# Antibody Fv variants against a Bacillaceae IDEAL domain-containing protein

The target was an IDEAL domain-containing protein from Bacillaceae: MIGHYIAAESFEQPINCLCPGGGHSGLLSLQQGDIIEVLDNRKFTIARGWHYLIHINNHWFVYISEKDLEECSRKGQLLSPFDMDLEANYLQFKINEALDGGNESAFHLLTARLKELSGLKESLGNFVKYLPV

Starting Fv, numbered sequentially along each chain: VH: QVQLVQSGAELKKPGASVKLSCKASGYTFTSDYISWVKQATGQGLEWIGEINPGSGSTYYNEKFKGRATLTADKSTSTAYMELRSLRSEDSAVYFCARREGGRGFGIWGTGTTVTVSS VL: DIQMTQSPSSLSASVGDRVTITCKASDHVDMTLAWYQQKPGQAPRLLISGASRLQTGVPSRFSGSGTGKDYTLTISSLQPEDFATYYCQQLMGYTVTFGGGTKVEIK

Folding the sequences together gives this model.
Amino acid sequence: MIGHYIAAESFEQPINCLCPGGGHSGLLSLQQGDIIEVLDNRKFTIARGWHYLIHINNHWFVYISEKDLEECSRKGQLLSPFDMDLEANYLQFKINEALDGGNESAFHLLTARLKELSGLKESLGNFVKYLPV
Amino acid sequence: QVQLVQSGAELKKPGASVKLSCKASGYTFTSDYISWVKQATGQGLEWIGEINPGSGSTYYNEKFKGRATLTADKSTSTAYMELRSLRSEDSAVYFCARREGGRGFGIWGTGTTVTVSS
Amino acid sequence: DIQMTQSPSSLSASVGDRVTITCKASDHVDMTLAWYQQKPGQAPRLLISGASRLQTGVPSRFSGSGTGKDYTLTISSLQPEDFATYYCQQLMGYTVTFGGGTKVEIK
């Protein structure tokens, strides 16, 4: 899961022991368009297994369990560049299908979603472009 | 050149409030968080909290939650820290600093001395 | 909050000495670990970020190392301008914590 991801929607993910050494229950709260870098740093805990270090908006560093991170990705809450490309291709297929069938309401909904996704992809691309070497 | 210019020394009585300013220049004010740090005489550094000047979002050290209020004015590129219900242990130098993402505090103000005495 | 335990709290050294300061975190801080130098009457100065990344303008005699919870600042050959107080800092999670400081004094 190493790499950059973007939040496709606003969501909250309960995360125990996000505060290392704290034992506080934490809440990972992301807004649509927030960018996460999953780093190669890992730690293991008996209670929750493997954790990845993530860097949120080039500002916060947080450990998140591998299980929680994978679940956010599976739900489509976090999208990689590859995930966005796959979804864009699917949306284009559905747009063409709506055009062929004369389904105006589907066409407008699908094109609005594709535009939203394109904005997310551009945002992630700009973020990565201006990162330090 | 990037600078954080802090307001002048303050002398206050217990129970009063103080509002300190931190004027930024030489960079895009809304692109980086401003943190505030306390240092009592002869003591270490204690983080108070930080603000995202772009969104207005704030994050506080629990010790200061409820007494400290961080604000920012985009039009003047100035961050503010208000500390209420002052006590003698609030006597300290207060620094503002630009947080450079996850890399620490790369630019610091020169500090504002606050003295609380009866 | 992650506690940062810095040692020693003070040390005396001569110009030319190799100085080592340690910082122990109560949990993993990794690349959020930073080191600062502070002289009397001045604001702190960032020396090292990411545990080992030397900041621009900081002399190469300064170096940082460590992983997980244990970190070290080393001054390979102490210079007169290096007599100061040194602080470690962590930025893991949503809070910021500093170590207690290490005062480096002239022997």
């Amino acid at each position: 899961m190493i790499g950059h991801y973007i939040a496709a929607e606003s969501f909250e993910q309960p995360i125990n022991c996000l505060c290392p050494g704290g034992g506080h229950s934490g809440l990972l709260s992301l807004q649509q368009g927030d960018i996460i870098e999953v780093l190669d740093n890992r730690k293991f805990t008996i209670a929750r297994g493997w954790h990845y270090l993530i860097h949120i908006n080039n500002h916060w560093f947080v450990y998140i369990s591998e299980k929680d991170l994978e679940e956010c990705s599976r739900k489509g809450q976090l999208l990689s560049p590859f995930d966005m490309d796959l979804e864009a291709n699917y949306l284009q297929f559905k747009i063409n299908e709506a055009l062929d069938g004369g389904n105006e309401s589907a066409f407008h909904l699908l094109t609005a979603r594709l535009k939203e996704l394109s904005g997310l992809k551009e945002s992630l691309g700009n973020f990565v472009k201006y990162l330090p070497v | 050149q990037v600078q954080l210019v802090q307001s002048g020394a303050e002398l206050k009585k217990p129970g009063a409030s103080v509002k300190l300013s931190c004027k930024a220049s030489g960079y895009t004010f809304t692109s980086d968080y401003i943190s505030w740090v306390k240092q009592a005489t002869g003591q270490g550094l204690e983080w108070i909290g930080e603000i995202n000047p772009g969104s207005g979002s704030t994050y506080y050290n629990e010790k200061f939650k409820g007494r400290a209020t961080l604000t920012a004015d985009k039009s003047t590129s100035t961050a503010y820290m208000e500390l209420r219900s002052l006590r003698s242990e609030d006597s300290a130098v207060y620094f503002c600093a630009r947080r450079e993402g996850g890399r620490g505090f790369g630019i610091w103000g020169t500090g504002t001395t606050v003295t609380v005495s009866s | 909050d992650i506690q940062m335990t810095q040692s020693p709290s003070s040390l005396s050294a001569s110009v030319g000495d190799r100085v080592t300061i340690t910082c122990k975190a109560s949990d993993h801080v990794d690349m959020t670990l930073a080191w600062y130098q502070q002289k009397p009457g001045q604001a702190p100065r960032l020396l090292i970020s990411g545990a080992s990344r030397l900041q621009t303008g900081v002399p190469s005699r300064f170096s940082g190392s460590g992983t997980g919870k244990d970190y070290t600042l080393t001054i390979s050959s102490l210079q007169p301008e290096d007599f100061a107080t040194y602080y470690c800092q962590q930025l893991m999670g949503y809070t910021v914590t500093f170590g207690g400081g290490t005062k480096v004094e002239i022997k």

All structures were generated by modelling, and the effects on binding were predicted from those interfaces rather than measured.

Round 1. Light-chain p.Met92Gln replaced a CDR-L3 methionine that lay against target Leu53, Phe61 and Tyr63. The calculation strongly disfavored it, and the starting design remained the parent. The variant could not be placed reliably on the target. Glutamine is close to methionine in length, so its polar amide was probably the poor match for this hydrophobic patch.

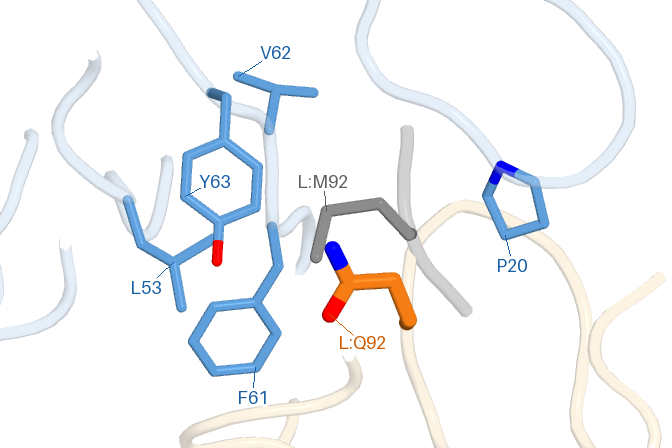
Light-chain p.Met92Gln, with the old side chain in gray, the new one in orange and target Leu53, Phe61 and Tyr63 in blue. Only one of the repeated predictions is pictured each time, with dashes for its possible hydrogen bonds; the text follows the consensus of the predictions, so the two can differ.

Round 2. In CDR-L1, light-chain p.Asp27Glu lengthened an aspartate that formed a salt bridge with target Lys43. The substitution was disfavored and was not kept. Glutamate rested against target Leu18 and made no salt bridge, suggesting that the extra methylene carried the charge out of position.

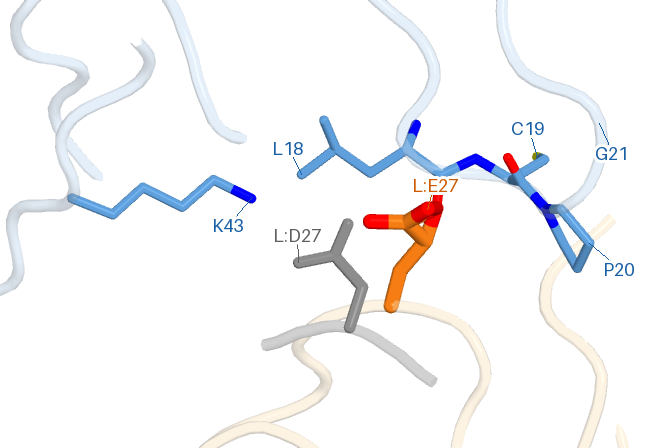
Light-chain p.Asp27Glu beside target Leu18, Cys19, Pro20 and Lys43.

Round 3. Heavy-chain p.Tyr33Lys exchanged a CDR-H1 tyrosine that contacted target His59 and Trp60. Lysine was heavily disfavored, leaving the parent unchanged. No dependable binding mode emerged. A flexible, charged side chain was presumably a poor replacement for a flat surface against the two target rings.

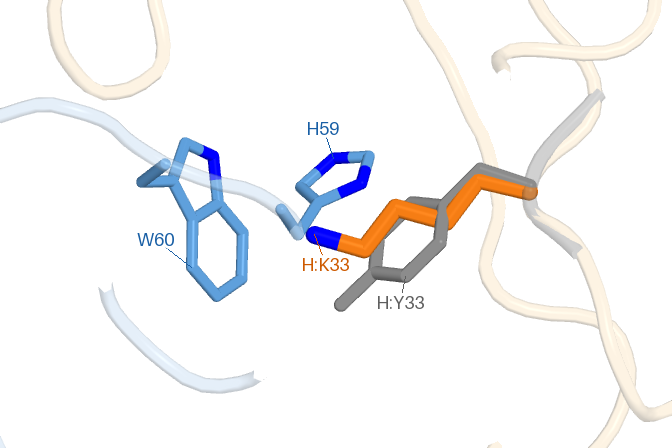
Heavy-chain p.Tyr33Lys, overlaid on the parent's pose, with target His59 and Trp60.

Round 4. Light-chain p.Asp27Gln put a neutral amide in place of the carboxylate paired with target Lys43. The calculation disfavored this by a wide margin, and aspartate stayed. The modelled complex was too uncertain for contacts to be assigned. Glutamine has the length of glutamate without its charge, so the larger penalty suggested that both properties mattered.

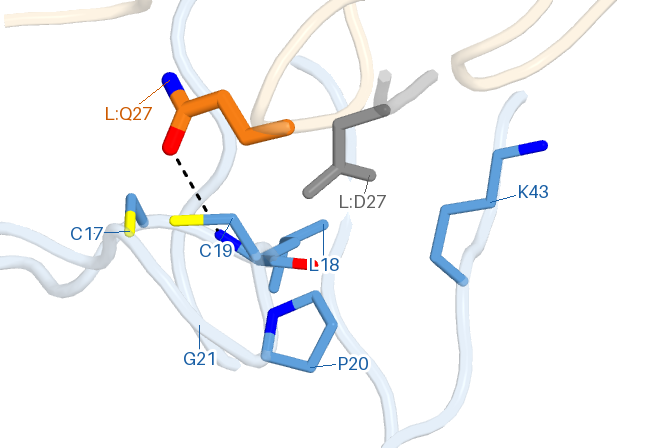
Light-chain p.Asp27Gln near target Cys17, Leu18, Pro20 and Lys43.

Round 5. Heavy-chain p.Arg99Glu reversed the charge of a CDR-H3 residue that leaned on target His59. It was favored by the calculation, and the variant became the parent. Glutamate kept that contact and added a hydrogen bond to the histidine. Elsewhere, heavy-chain Glu50 gained a hydrogen bond to target Trp60, the backbone of heavy-chain Gly101 gained one to target His55, and heavy-chain Arg103 met target Phe61. Replacing the long, positive arginine may have let the surrounding loops settle more closely onto the target.

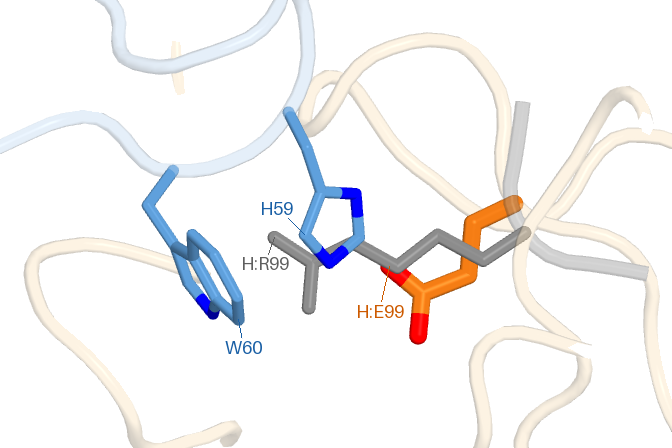
Heavy-chain p.Arg99Glu with target His59 and Trp60.

Round 6. Light-chain p.Asp27Tyr introduced an aromatic ring at the site of the salt bridge to target Lys43. The variant was strongly disfavored relative to the new parent and was dropped. Its position on the target was unresolved. As with the earlier replacements here, a short, acidic side chain appeared to suit the site better.

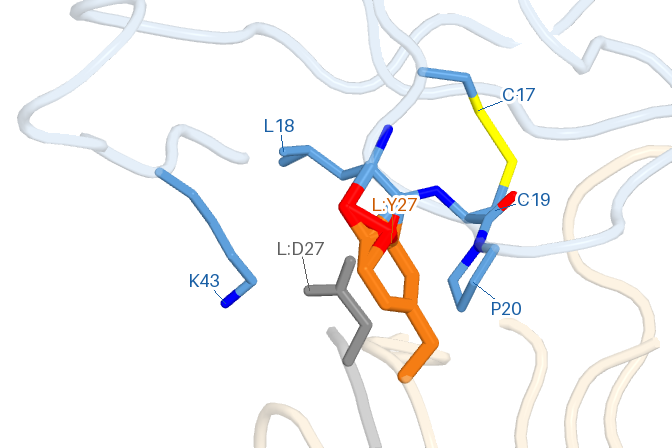
Light-chain p.Asp27Tyr alongside target Cys17, Leu18, Cys19 and Lys43.

Round 7. Heavy-chain p.Tyr33Trp enlarged the CDR-H1 ring lying against target His59 and Trp60. The calculation favored tryptophan, which was carried forward. It touched the same two residues, and its broader indole plausibly covered them better. Heavy-chain Glu99 lost its hydrogen bond and close packing with target His59, so those contacts seemed dispensable in this setting.

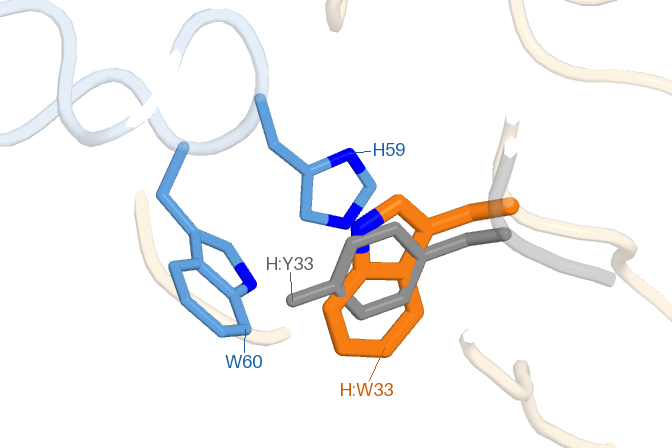
Heavy-chain p.Tyr33Trp next to target His59 and Trp60.

Round 8. Light-chain p.Met92Phe placed an aromatic side chain where methionine met target Leu53, Phe61 and Tyr63. This was sharply disfavored, and methionine was retained. Modelling gave no trustworthy arrangement of the complex. Hydrophobicity alone was apparently insufficient, perhaps because a rigid ring could not follow the surface as methionine did.

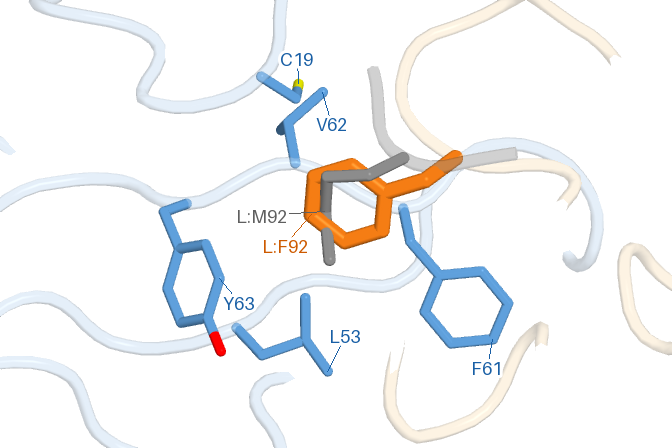
Light-chain p.Met92Phe among target Leu53, Phe61, Val62 and Tyr63.

Round 9. In CDR-L2, light-chain p.Arg53Trp replaced an arginine that only grazed target Val133. The calculation strongly disfavored the change, so the parent stood. Tryptophan found no consistent partner, and light-chain Asp30 no longer packed against target Tyr63. These small contact changes did not readily explain the size of the penalty.

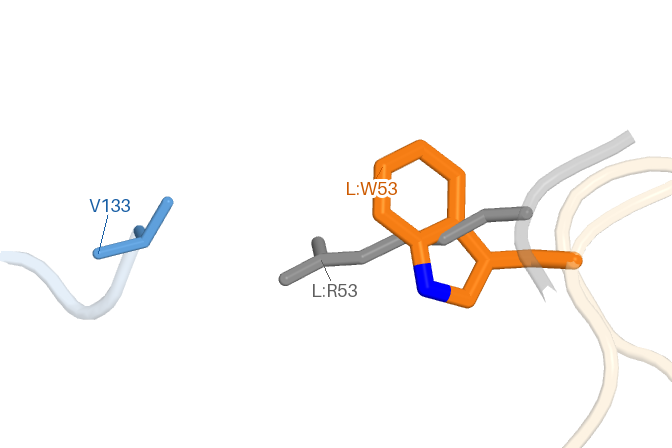
Light-chain p.Arg53Trp with target Val133.

Round 10. Light-chain p.Tyr94Leu swapped a CDR-L3 tyrosine resting on target Trp60 for an aliphatic residue. Leucine was disfavored and was set aside. It still reached the target tryptophan, but probably offered the indole a smaller, less complementary surface than the tyrosine ring had.

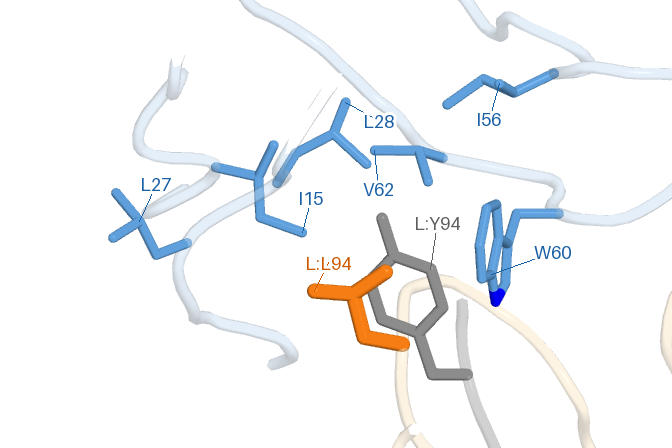
Light-chain p.Tyr94Leu near target Leu27, Leu28, Ile56, Trp60 and Val62.

Round 11. Heavy-chain p.Glu50Ala shortened the CDR-H2 residue that hydrogen-bonded to target His59 and Trp60. The variant was heavily disfavored and went no further. Alanine had no stable contact with the target, and light-chain His28 lost its packing against target Tyr63. Heavy-chain Glu99 regained its hydrogen bond and packing with target His59, but this apparently could not make up for the missing polar side chain.

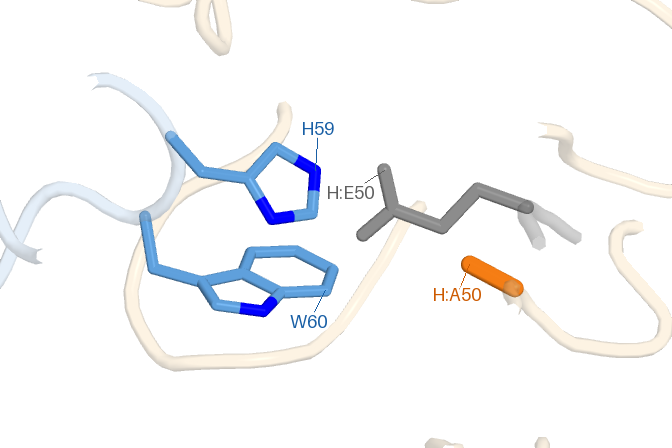
Heavy-chain p.Glu50Ala beside target His59 and Trp60.

Round 12. Heavy-chain p.Glu50Gln removed the charge from the same partner of target His59 and Trp60 while preserving its size. The calculation was essentially indifferent, and the parent kept glutamate. Glutamine hydrogen-bonded to target His59 and lay against target Trp60. That tryptophan gained contacts with heavy-chain Trp47 and light-chain Val96 but lost the one with heavy-chain Trp33, while heavy-chain Glu99 again hydrogen-bonded to target His59. Taken with the alanine result, this suggested that reach and hydrogen bonding mattered more here than charge.

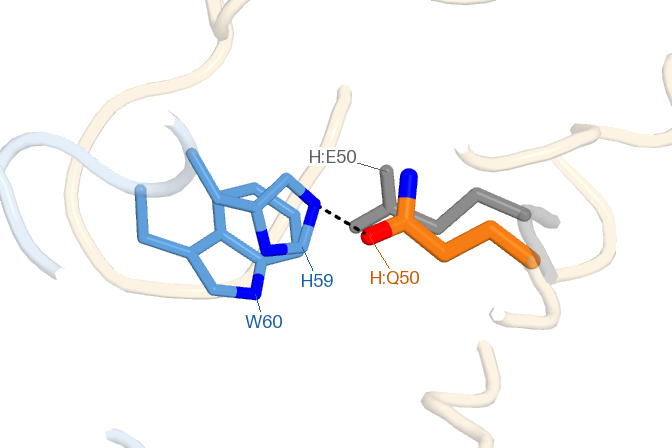
Heavy-chain p.Glu50Gln with target His59 and Trp60.

Round 13. Light-chain p.Leu91His changed a CDR-L3 leucine that had no persistent contact with the target. Histidine was favored by the calculation and became part of the parent. It made only glancing contact with target His59, Trp60 and Phe61. A flat, polar ring may have fitted better beside these residues, although such light contacts left the reason uncertain.

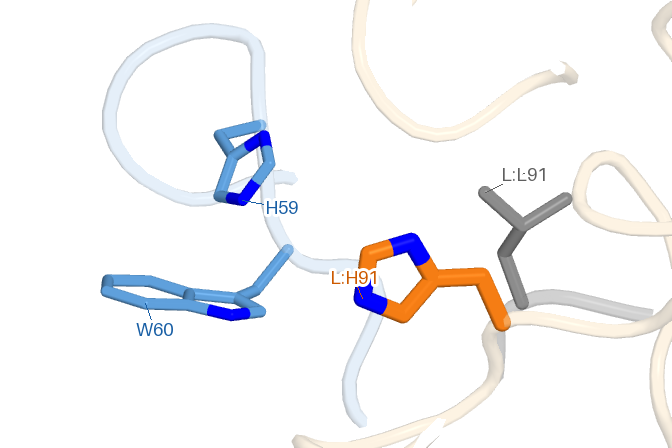
Light-chain p.Leu91His near target His59 and Trp60.

Round 14. Light-chain p.Met92Phe was made again, now next to light-chain His91, in a parent whose methionine touched target Leu53, Phe61, Val62 and Tyr63. It was strongly disfavored here too and was discarded. This time the complex could be modelled: phenylalanine kept those partners and also reached target Cys19, while light-chain His28 lost contact with target Tyr63. The bulkier ring may have disturbed the neighboring packing, a cost that the added contact did not offset.

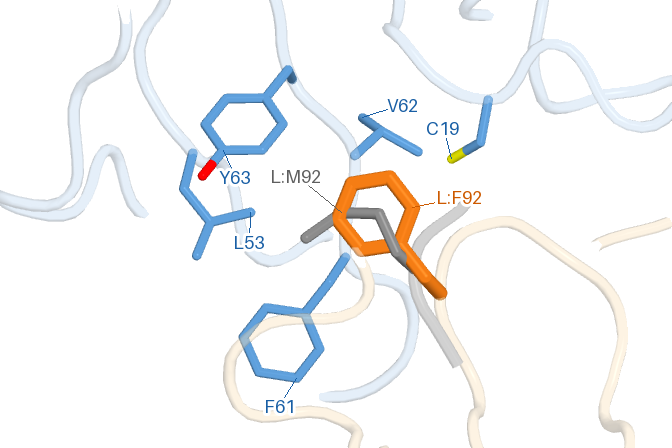
Light-chain p.Met92Phe with target Cys19, Leu53, Phe61, Val62 and Tyr63.

Round 15. Light-chain p.Asp30Met replaced a CDR-L1 aspartate that both hydrogen-bonded to target Tyr63 and sat against it. By a large margin, the calculation disfavored methionine, and the parent was unchanged. The variant had no well-defined placement on the target. Loss of a short hydrogen-bond acceptor beside the tyrosine was a likely cause.

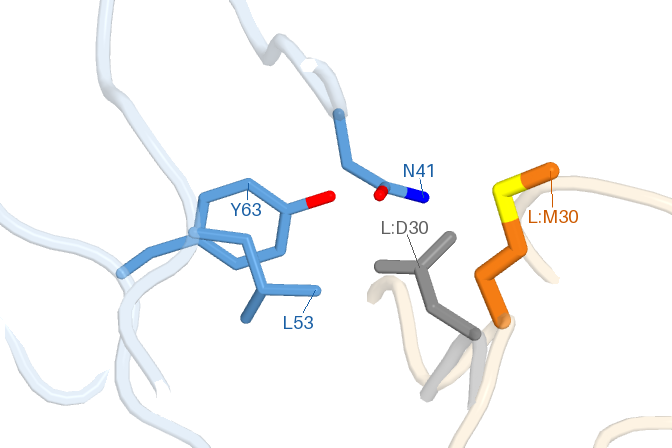
Light-chain p.Asp30Met, overlaid on the parent's pose, with target Asn41, Leu53 and Tyr63.

Round 16. Light-chain p.His28Leu altered the CDR-L1 residue nestled against target Lys43 and Tyr63. It was neither clearly favored nor disfavored, so histidine stayed. Leucine contacted both residues, suggesting that packing here did not require an imidazole. The salt bridge between light-chain Asp27 and target Lys43 disappeared without an evident net cost, so that bridge alone may not explain the earlier preference for aspartate.

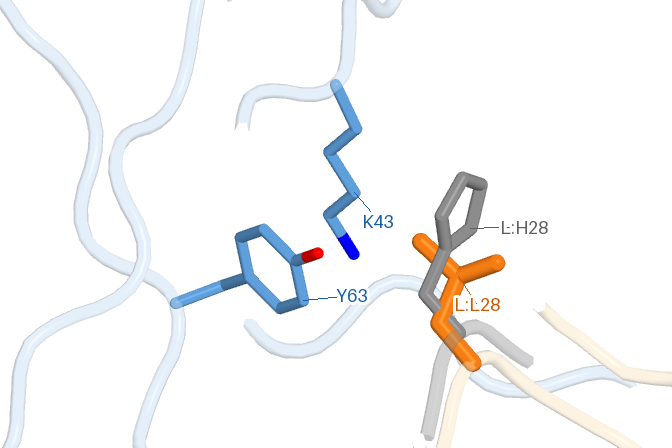
Light-chain p.His28Leu alongside target Lys43 and Tyr63.

Round 17. Heavy-chain p.Glu99Tyr replaced the CDR-H3 glutamate, which in this parent only brushed target His59. The calculation disfavored tyrosine, and it was not adopted. The ring made fuller contact with the histidine, but heavy-chain Arg103 came away from target Phe61. That contact had also been absent with arginine at heavy-chain position 99, so a large side chain there may have kept the loop from seating well.

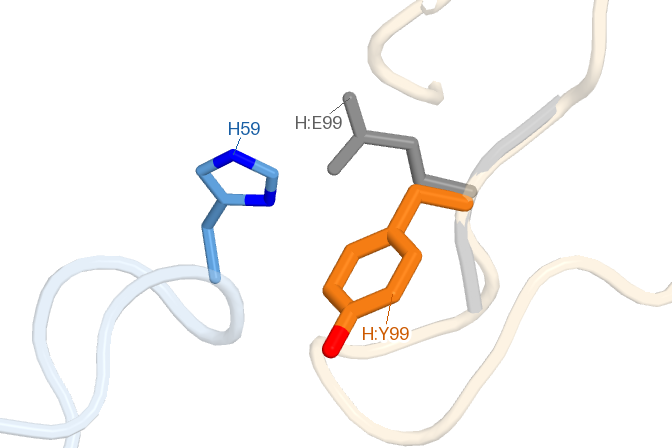
Heavy-chain p.Glu99Tyr next to target His59.

The best design overall was the parent established in round 13, carrying heavy-chain p.Tyr33Trp/p.Arg99Glu and light-chain p.Leu91His. The calculation strongly favored it over the start, and its interface was predicted with confidence.

Final Fv: VH: QVQLVQSGAELKKPGASVKLSCKASGYTFTSDWISWVKQATGQGLEWIGEINPGSGSTYYNEKFKGRATLTADKSTSTAYMELRSLRSEDSAVYFCAREEGGRGFGIWGTGTTVTVSS VL: DIQMTQSPSSLSASVGDRVTITCKASDHVDMTLAWYQQKPGQAPRLLISGASRLQTGVPSRFSGSGTGKDYTLTISSLQPEDFATYYCQQHMGYTVTFGGGTKVEIK

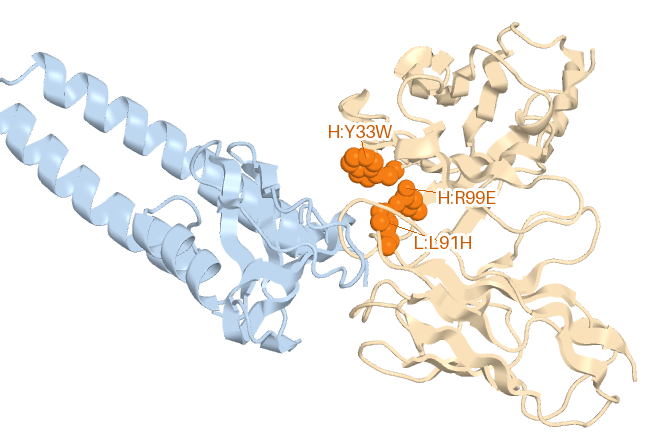
The whole final complex, with the target in pale blue, the binder in pale orange and the side chains that differ from the start as orange spheres.

The predictions favored a binder built around the target strand from His59 to Tyr63. Target His59 and Trp60 were best served by aromatic and hydrogen-bonding partners: tryptophan at heavy-chain 33, tyrosine at light-chain 94, and glutamate or glutamine at heavy-chain 50. Glutamate at heavy-chain 99 and histidine at light-chain 91 were preferred despite little direct contact. Farther along, the patch of target Leu53, Phe61, Val62 and Tyr63 suited a flexible, nonpolar methionine at light-chain 92. Around target Lys43 and Tyr63, short aspartates were preferred at light-chain 27 and 30, while light-chain 28 accepted histidine or leucine.

Light-chain Arg53, which hydrogen-bonded to the backbone of target Val133 in the final model, was favored over tryptophan. Other modelled contacts went untested, including heavy-chain Tyr59 against target Trp60, light-chain Met31 and Thr32 against target Phe61, and a backbone hydrogen bond between light-chain Gly93 and that same phenylalanine.

The predictions weighed against trading the aromatic rings for lysine or leucine, cutting heavy-chain 50 back to alanine, placing a large residue at heavy-chain 99, replacing either aspartate with a longer side chain, and putting an amide or a rigid ring at light-chain 92.